# Editing an antibody against a LysM domain protein

How can an antibody cover exposed aromatic and aliphatic side chains while also satisfying the charged groups between them? That is the problem posed by this partly helical site on a LysM peptidoglycan-binding domain-containing protein from Oscillospiraceae. All structures and outcomes here are computed predictions, so real binding may differ.

Target sequence: MVTYPEKLTSGYYRVRKAWKDSKSQVGAYRVLANAKAAADKNPGTHVFTNDGVAIYPVDDATDSGTADYRIHTVVKGDTLWDIAALYLGKGSRYPEIKTLNGLKSNVIYSGWKLKIPN

Starting antibody Fv: VH: QVQLQQSGAELVRPGASVTLSCKASGYTSTILAMHWVKQTPVHGLEWIGTINLKYGNTAYNQKFKGKAILTAGKSSSTAYMELRSLTSEDSAVYYCTGGQSILEYWGQGTLVTVSA VL: DVVMTQTPLSLPVSLGDQASISCRSSQSLVDDFGDTRLHWYLQKPGQSPNLLIYKASNRYSGVPDRFSGSGSGTDFTLKISRVEAEDLGVYFCSQNLEYPWTFGGGTKLEIK

The two are predicted to dock like this:
């Protein structure tokens, strides 16, 4: 049997245990960061988009919290330019990665764990 | 071997929001970023933004800042793009594409039609 | 933003012809590592774009050697030595040196 979507005010992130369980809703938030904070305070809940897609929590959080830097494991074909583009938003920022890791050349090798500035 | 599977076509009303998904499978350890690209006949291909699948940090084309919101799912194998406050100008095919910075793997595209 | 300009917009050919497509960028695409951040894609009818050539001259895995890319700095050329029916579609150049990443307007390769 076809079930039609609930008519909901647009522009909110909703924090619930399950999308179909509207009774479990902790709150509705316009700012994604506030929704994530609410989900963190309420174990077993998720952040949902207006059309019911669960987008948070993210499974891999091993590098969050107290570190002054992120970690990138070099894979075959990486260059510092590409890594800087990915993490720092601009490939030309690769010297910041060199400085943080004490690198004297642009050559990097697969398997290296590079510190990436925040 | 790497495959990107996008969610199905969407027919939506002006003013609404829609969330598109893109799931990577195969040797996904080589996909560190997911990129989103809009295609229309008028503007061709337009890069929307990029998300780092491990850390969730994003970069956006300024044109799409506030229109598109990129997130990553639990397994770091799924990326999402929410399109907000839809207008007829948002009607397009939307692609996800994976890799680091070269757009190496492409999903099949998702047609979004904002109702006429 | 880096502007990518392709010519021609449409390129009618006979099968077996050589084809040549031009792409120009509004600034040099050479990065500090000596890589040229210019890439070519083919979008066949009804399909997603597919990577053909990366970093100006490198054929992606599985791309036939009748495709070649060349050029330096701001002027780039994609050549097809003998056009086959499977080569028909729209060719795009793109740059990933600077955000926003940008594409050329496309060149439609079609039968005369």
């Amino acid at each position: 049997m076809v079930t039609y979507p609930e008519k909901l005010t647009s522009g909110y992130y909703r924090v619930r245990k399950a999308w179909k369980d509207s009774k479990s809703q902790v709150g509705a938030y316009r700012v994604l960061a506030n929704a994530k904070a609410a989900a963190d305070k309420n174990p077993g809940t998720h952040v949902f988009t207006n059309d019911g897609v669960a987008i948070y929590p993210v499974d891999d959080a091993t590098d969050s919290g107290t570190a002054d830097y992120r970690i990138h494991t070099v894979v075959k074909g990486d260059t510092l330019w590409d890594i800087a583009a990915l993490y720092l938003g601009k490939g030309s920022r690769y010297p910041e990665i060199k400085t943080l890791n004490g690198l004297k050349s642009n050559v990097i090798y697969s398997g290296w764990k590079l510190k990436i500035p925040n | 071997q790497v495959q990107l599977q996008q969610s199905g076509a969407e027919l939506v009303r002006p003013g609404a929001s829609v969330t598109l998904s893109c799931k990577a499978s195969g040797y996904t350890s080589t996909i560190l970023a997911m990129h989103w690209v809009k295609q229309t006949p008028v503007h061709g291909l337009e890069w929307i933004g990029t998300i780092n699948l491990k850390y969730g940090n994003t970069a956006y084309n300024q044109k799409f800042k506030g229109k598109a919101i990129l997130t990553a799912g639990k397994s770091s194998s799924t990326a999402y793009m929410e399109l907000r406050s839809l207008t007829s100008e948002d009607s397009a095919v939307y692609y996800c594409t994976g890799g680091q910075s070269i757009l190496e793997y492409w999903g099949q595209g998702t047609l979004v039609t904002v109702s006429a | 933003d880096v502007v990518m300009t392709q010519t021609p917009l449409s390129l009618p050919v006979s099968l077996g012809d050589q084809a040549s497509i031009s792409c120009r960028s509004s600034q040099s695409l050479v990065d500090d590592f000596g890589d040229t951040r210019l890439h070519w894609y083919l979008q066949k009818p009804g399909q997603s774009p597919n990577l053909l050539i990366y970093k100006a001259s490198n054929r992606y895995s599985g791309v036939p050697d009748r495709f070649s890319g060349s050029g330096s700095g701001t002027d780039f050329t994609l050549k097809i030595s003998r056009v086959e029916a499977e080569d028909l579609g729209v060719y795009f150049c793109s740059q990933n040196l600077e955000y926003p990443w940008t594409f050329g307007g496309g060149t439609k390769l079609e039968i005369k």

Numbering runs sequentially along each chain and follows no antibody scheme. Antibody residues are marked heavy-chain or light-chain. Each trial is compared with the parent sequence, the best design up to that point.

## Trial 1

What does light-chain D31E/R37S/K55D do to the starting design?

Prediction: The combination is expected to be damaging, and the parent sequence stays.

In the parent, light-chain Asp31 and Arg37 lie against target Trp81. The arginine also forms a salt bridge with target Asp82, which light-chain Lys55 only grazes. The variant cannot be placed reliably, so its contacts are unknown. Removing two positive charges and adding a negative one near an aspartate plausibly hurts, but no single edit can be blamed.

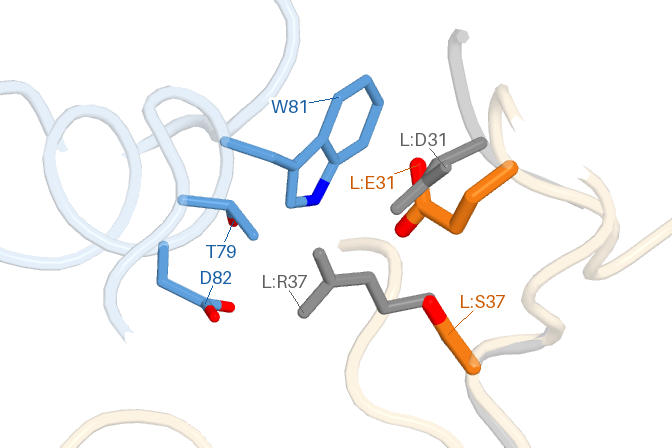
Light-chain D31E/R37S is overlaid on the earlier pose near target Thr79, Trp81 and Asp82, with old side chains gray, new ones orange and target residues blue. In every panel, a dashed line is a polar contact in that particular model; the text counts only contacts that most of the models share.

## Trial 2

How does light-chain D31N fare?

Prediction: This edit is predicted to be highly advantageous and enters the parent sequence.

Light-chain Asn31, in CDR-L1, rests against target Trp81 as the aspartate does, while light-chain Arg37 loses its contact with that ring. The contacts alone do not explain the gain. One inference is that a neutral amide costs less to shield from water beside an indole than a similarly sized carboxylate.

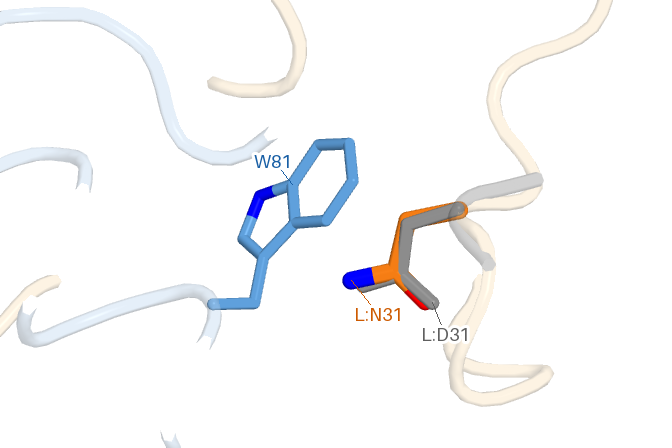
Light-chain D31N is shown beside target Trp81.

## Trial 3

What follows from heavy-chain N52K/Y55W/N57Y in CDR-H2?

Prediction: A strongly damaging effect is expected, so the edits are dropped.

Heavy-chain Tyr55 touches target Asp63, Arg70 and Tyr87 and hydrogen-bonds to the backbone of target Ile71. Tryptophan there holds no stable contact. Heavy-chain Tyr57 meets target Tyr87 but gives up the asparagine's hydrogen bond to the backbone of target Leu86, while heavy-chain position 52 still touches that leucine. The antibody shifts, suggesting that three bulkier residues together fit this surface poorly.

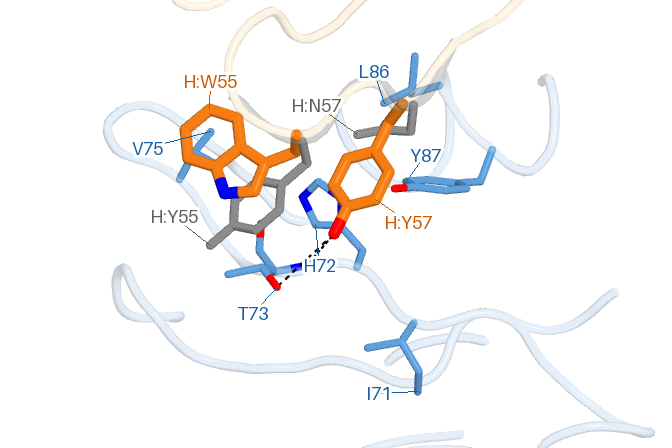
Heavy-chain Y55W/N57Y appears near target Ile71, Leu86 and Tyr87, with the old antibody overlaid on the new pose.

## Trial 4

What does light-chain R37S do by itself?

Prediction: It is predicted to be severely damaging, and the arginine stays.

Light-chain Arg37 pairs with target Asp82, whereas the serine variant has no dependable placement. Serine is short and uncharged, so loss of that salt bridge is the likely cause.

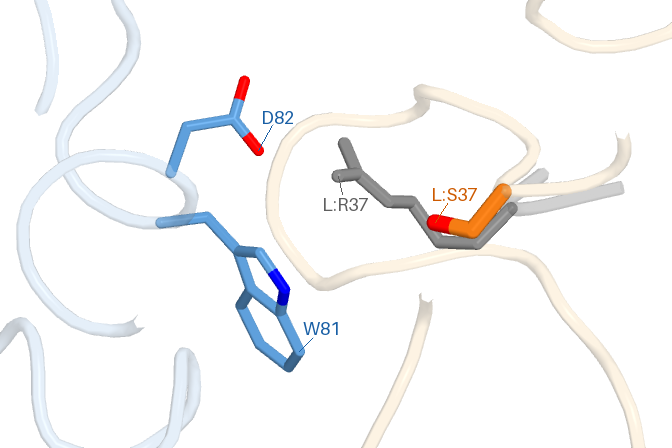
Light-chain R37S is shown with target Trp81 and Asp82.

## Trial 5

What happens when heavy-chain L32K/S101G accompanies light-chain N31D?

Prediction: The set is expected to be damaging and is not kept.

In a shifted pose, heavy-chain Lys32 still meets target Leu86, but brings a charge to what is a leucine pair in the parent. Heavy-chain Ser101 touches and hydrogen-bonds to target Asp82, which glycine hardly reaches. Light-chain position 31 stays against target Trp81, and light-chain Arg37 regains contact with that ring. Undoing trial 2 probably contributes, although the three effects cannot be separated.

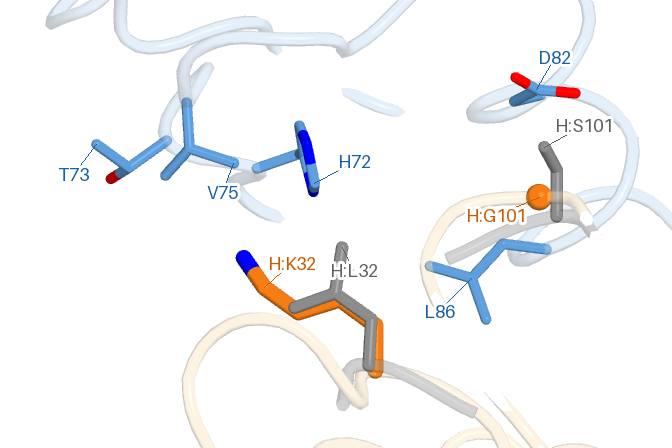
Heavy-chain L32K/S101G appears near target Val75, Asp82 and Leu86, with the old antibody overlaid on the new pose.

## Trial 6

How does the design respond to heavy-chain Q100R in CDR-H3?

Prediction: The edit is predicted to be tolerated, with essentially no change, and the parent sequence stands.

Heavy-chain Gln100 hydrogen-bonds to target Asp78. Arginine makes this a salt bridge and also leans on target Val75. The pose moves, and heavy-chain Asn57 gains a hydrogen bond to the backbone of target Tyr87. The extra contacts bring no clear benefit, perhaps because ordering and desolvating a long charged side chain offsets them.

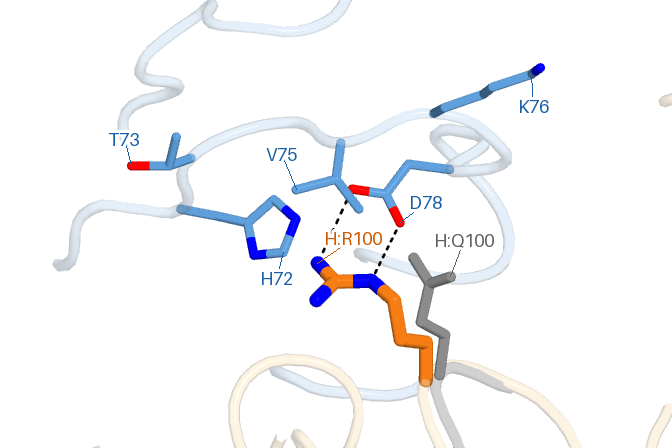
Heavy-chain Q100R is shown near target Val75, Lys76 and Asp78.

## Trial 7

What is the effect of light-chain D32M?

Prediction: The edit is expected to be strongly damaging and is discarded.

Light-chain Asp32 sits against target Trp81 and Tyr94 and hydrogen-bonds to the tyrosine. With methionine, no reliable complex emerges. Although its neighbours are aromatic, this position seems to need a short, strong hydrogen-bond acceptor more than a hydrophobic chain.

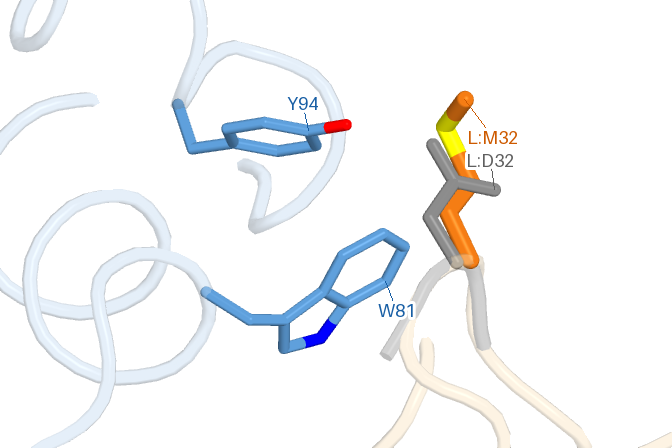
Light-chain D32M is shown beside target Trp81 and Tyr94.

## Trial 8

Where does light-chain N31D/Y60F/Y99L take the design?

Prediction: Together these edits are predicted to be very damaging, leaving the parent sequence unchanged.

Light-chain Tyr99 touches target Gly89 and hydrogen-bonds to the backbone of target Ala85. Leucine, lacking a hydroxyl, keeps only the glycine contact. Light-chain position 31 remains on target Trp81, and light-chain position 60 has no lasting contact either way. The pose shifts, and heavy-chain Gln100 loses its bond to target Asp78. Both the lost bonds and the restored negative charge may matter.

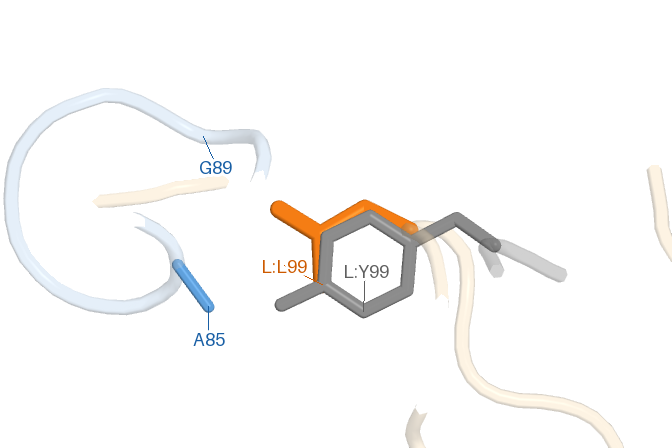
Light-chain Y99L is shown with target Ala85 and Gly89.

## Trial 9

What comes of combining heavy-chain Q100R with light-chain R37K/L97F?

Prediction: The combination is predicted to be advantageous, and all three edits join the parent sequence.

As the pose adjusts, heavy-chain Arg100 again replaces a hydrogen bond to target Asp78 with a salt bridge and reaches target Val75. Light-chain Lys37 preserves the salt bridge to target Asp82. Light-chain Phe97 takes over the leucine's contact with target Trp81, where an aromatic ring may fit the indole better. Since heavy-chain Q100R alone is neutral, the gain probably involves one or both light-chain edits.

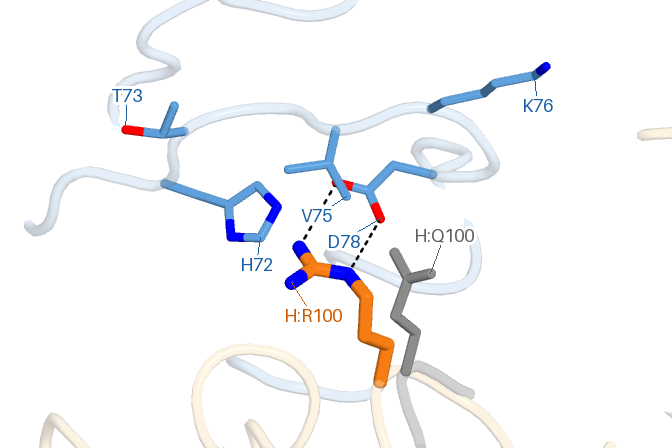
Heavy-chain Q100R appears with target His72, Val75 and Asp78.

## Trial 10

How does light-chain N31Q/F33L/Y99A compare with the parent sequence?

Prediction: It is expected to be severely damaging and is set aside.

In the parent, light-chain Phe33 nestles among target Thr79, Leu80, Trp81, Tyr94 and Asn106. Light-chain Asn31 meets target Trp81, and light-chain Tyr99 reaches target Ala85 and Gly89. The variant's placement is too uncertain to read contacts from. Losing two aromatic rings plausibly removes much of the fitted surface, though the longer amide could also interfere.

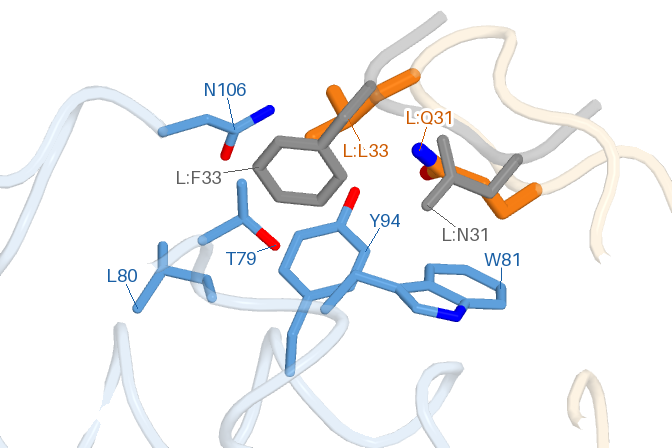
Light-chain N31Q/F33L is shown among target Thr79, Leu80, Trp81, Tyr94 and Asn106.

## Trial 11

What does heavy-chain S101G do alone?

Prediction: Glycine is predicted to be damaging, so serine remains.

In this parent, heavy-chain Ser101 rests against target Asp82, while glycine makes no consistent contact. The cost may come from losing that small contact or from a more flexible CDR-H3.

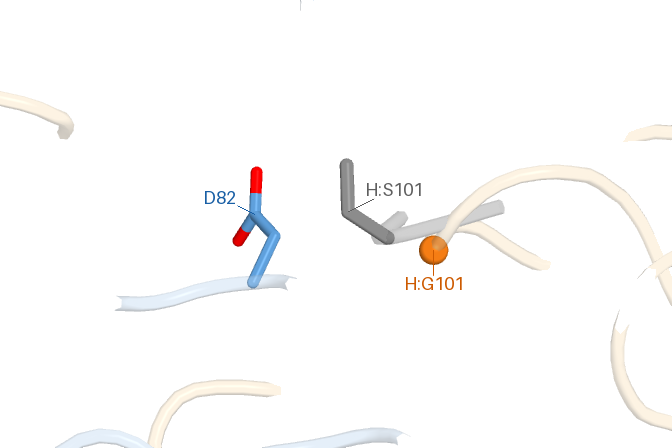
Heavy-chain S101G is shown beside target Asp82.

## Trial 12

What follows from light-chain W101H in CDR-L3?

Prediction: The edit is expected to be tolerated, making little difference, and is not carried forward.

Neither light-chain Trp101 nor the histidine engages the target steadily, which may be why a smaller, more polar ring is accepted.

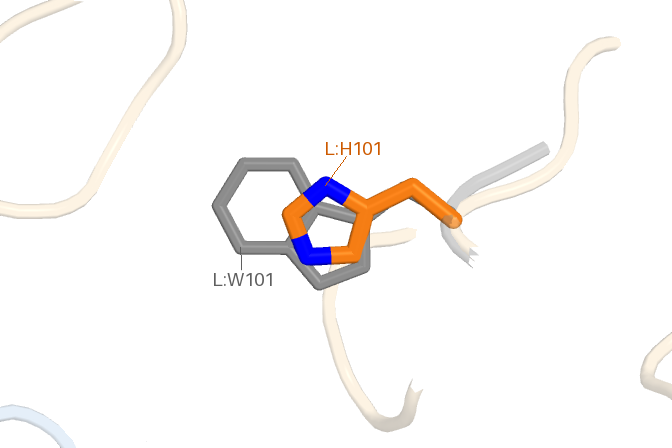
Light-chain W101H is shown with no target residue near enough to draw.

## Trial 13

How does heavy-chain T30A/A33G/L103P fare?

Prediction: This set is predicted to be advantageous, and the variant becomes the parent sequence.

Heavy-chain positions 30 and 103 have no persistent target contact before or after, and heavy-chain position 33 only brushes target Leu86 in both designs. Elsewhere, heavy-chain Lys54 gains a hydrogen bond to the backbone of target Ile71. The edited residues' own contacts do not explain the gain. Glycine and proline alter backbone preferences, so an indirect effect on loop shape is possible.

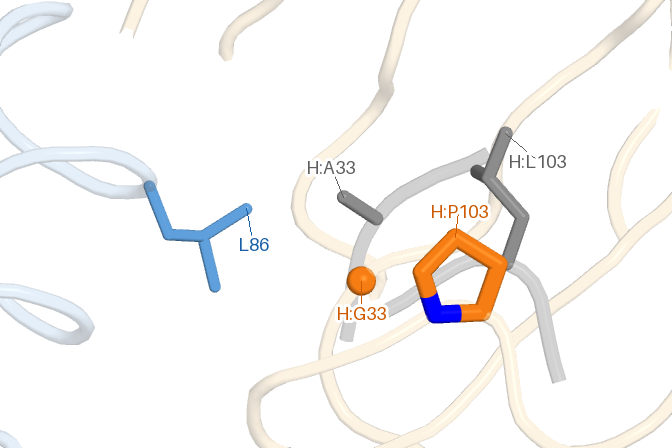
Heavy-chain A33G/L103P is shown with target Leu86.

## Trial 14

What happens with heavy-chain Y55L/S101Q and light-chain D32N?

Prediction: A strongly damaging result is expected, and the parent sequence is retained.

Heavy-chain Leu55 keeps the tyrosine's contacts with target Arg70 and Tyr87 but loses its bond to the target Ile71 backbone. Heavy-chain Gln101 still touches target Asp82 and adds contact and a backbone hydrogen bond with target Gly77. Light-chain Asn32 stays against target Tyr94 but loses both that hydrogen bond and the contact with target Trp81.

Heavy-chain Lys54 and Asn57 also lose bonds to target Ile71 and Arg70, respectively, and light-chain Phe33 leaves target Thr79. These losses apparently outweigh the new bond, though each edit's share is unknown.

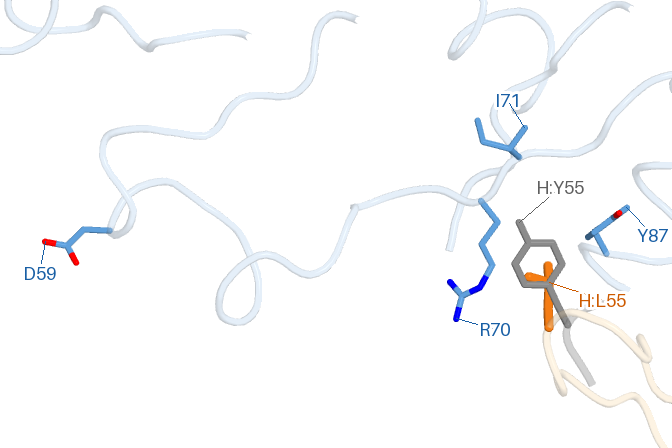
Heavy-chain Y55L is shown with target Asp59, Arg70, Ile71 and Tyr87.

## The resulting design

The best design comes from trial 13 and is predicted to be far better than the start, with a confidently modelled interface. It carries heavy-chain T30A/A33G/Q100R/L103P and light-chain D31N/R37K/L97F.

Final sequence: VH: QVQLQQSGAELVRPGASVTLSCKASGYTSAILGMHWVKQTPVHGLEWIGTINLKYGNTAYNQKFKGKAILTAGKSSSTAYMELRSLTSEDSAVYYCTGGRSIPEYWGQGTLVTVSA VL: DVVMTQTPLSLPVSLGDQASISCRSSQSLVNDFGDTKLHWYLQKPGQSPNLLIYKASNRYSGVPDRFSGSGSGTDFTLKISRVEAEDLGVYFCSQNFEYPWTFGGGTKLEIK

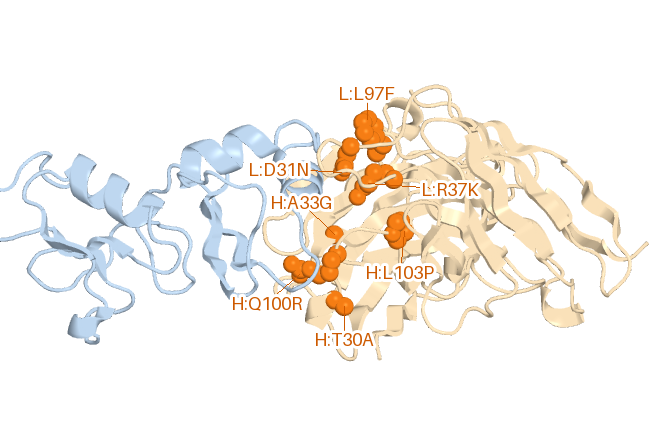
The whole final complex shows the target in pale blue, the antibody in pale orange and side chains differing from the start as orange spheres.

## What this target wants from a binder

Around target Trp81 and Tyr94, the predictions favor neutral asparagine at light-chain position 31, hydrogen-bonding aspartate at 32, and aromatic rings at 33 and 97. Near target Asp82, they favor a positive side chain at light-chain 37 and serine over glycine at heavy-chain 101. Target Asp78 accepts glutamine or arginine at heavy-chain 100.

The favored design also keeps heavy-chain Leu32 against target Leu86, heavy-chain Lys54, Tyr55 and Asn57 bonded to the target backbone, and light-chain Tyr99 over target Ala85 and Gly89. Support for these residues, the two phenylalanines and heavy-chain T30A/A33G/L103P comes only from contacts or grouped edits, so it is less certain.

The predictions argue against a negative charge at light-chain 31, methionine at light-chain 32, and losing the salt bridge to target Asp82. They also disfavor combinations that enlarge several CDR-H2 residues or strip aromatic rings from the interface.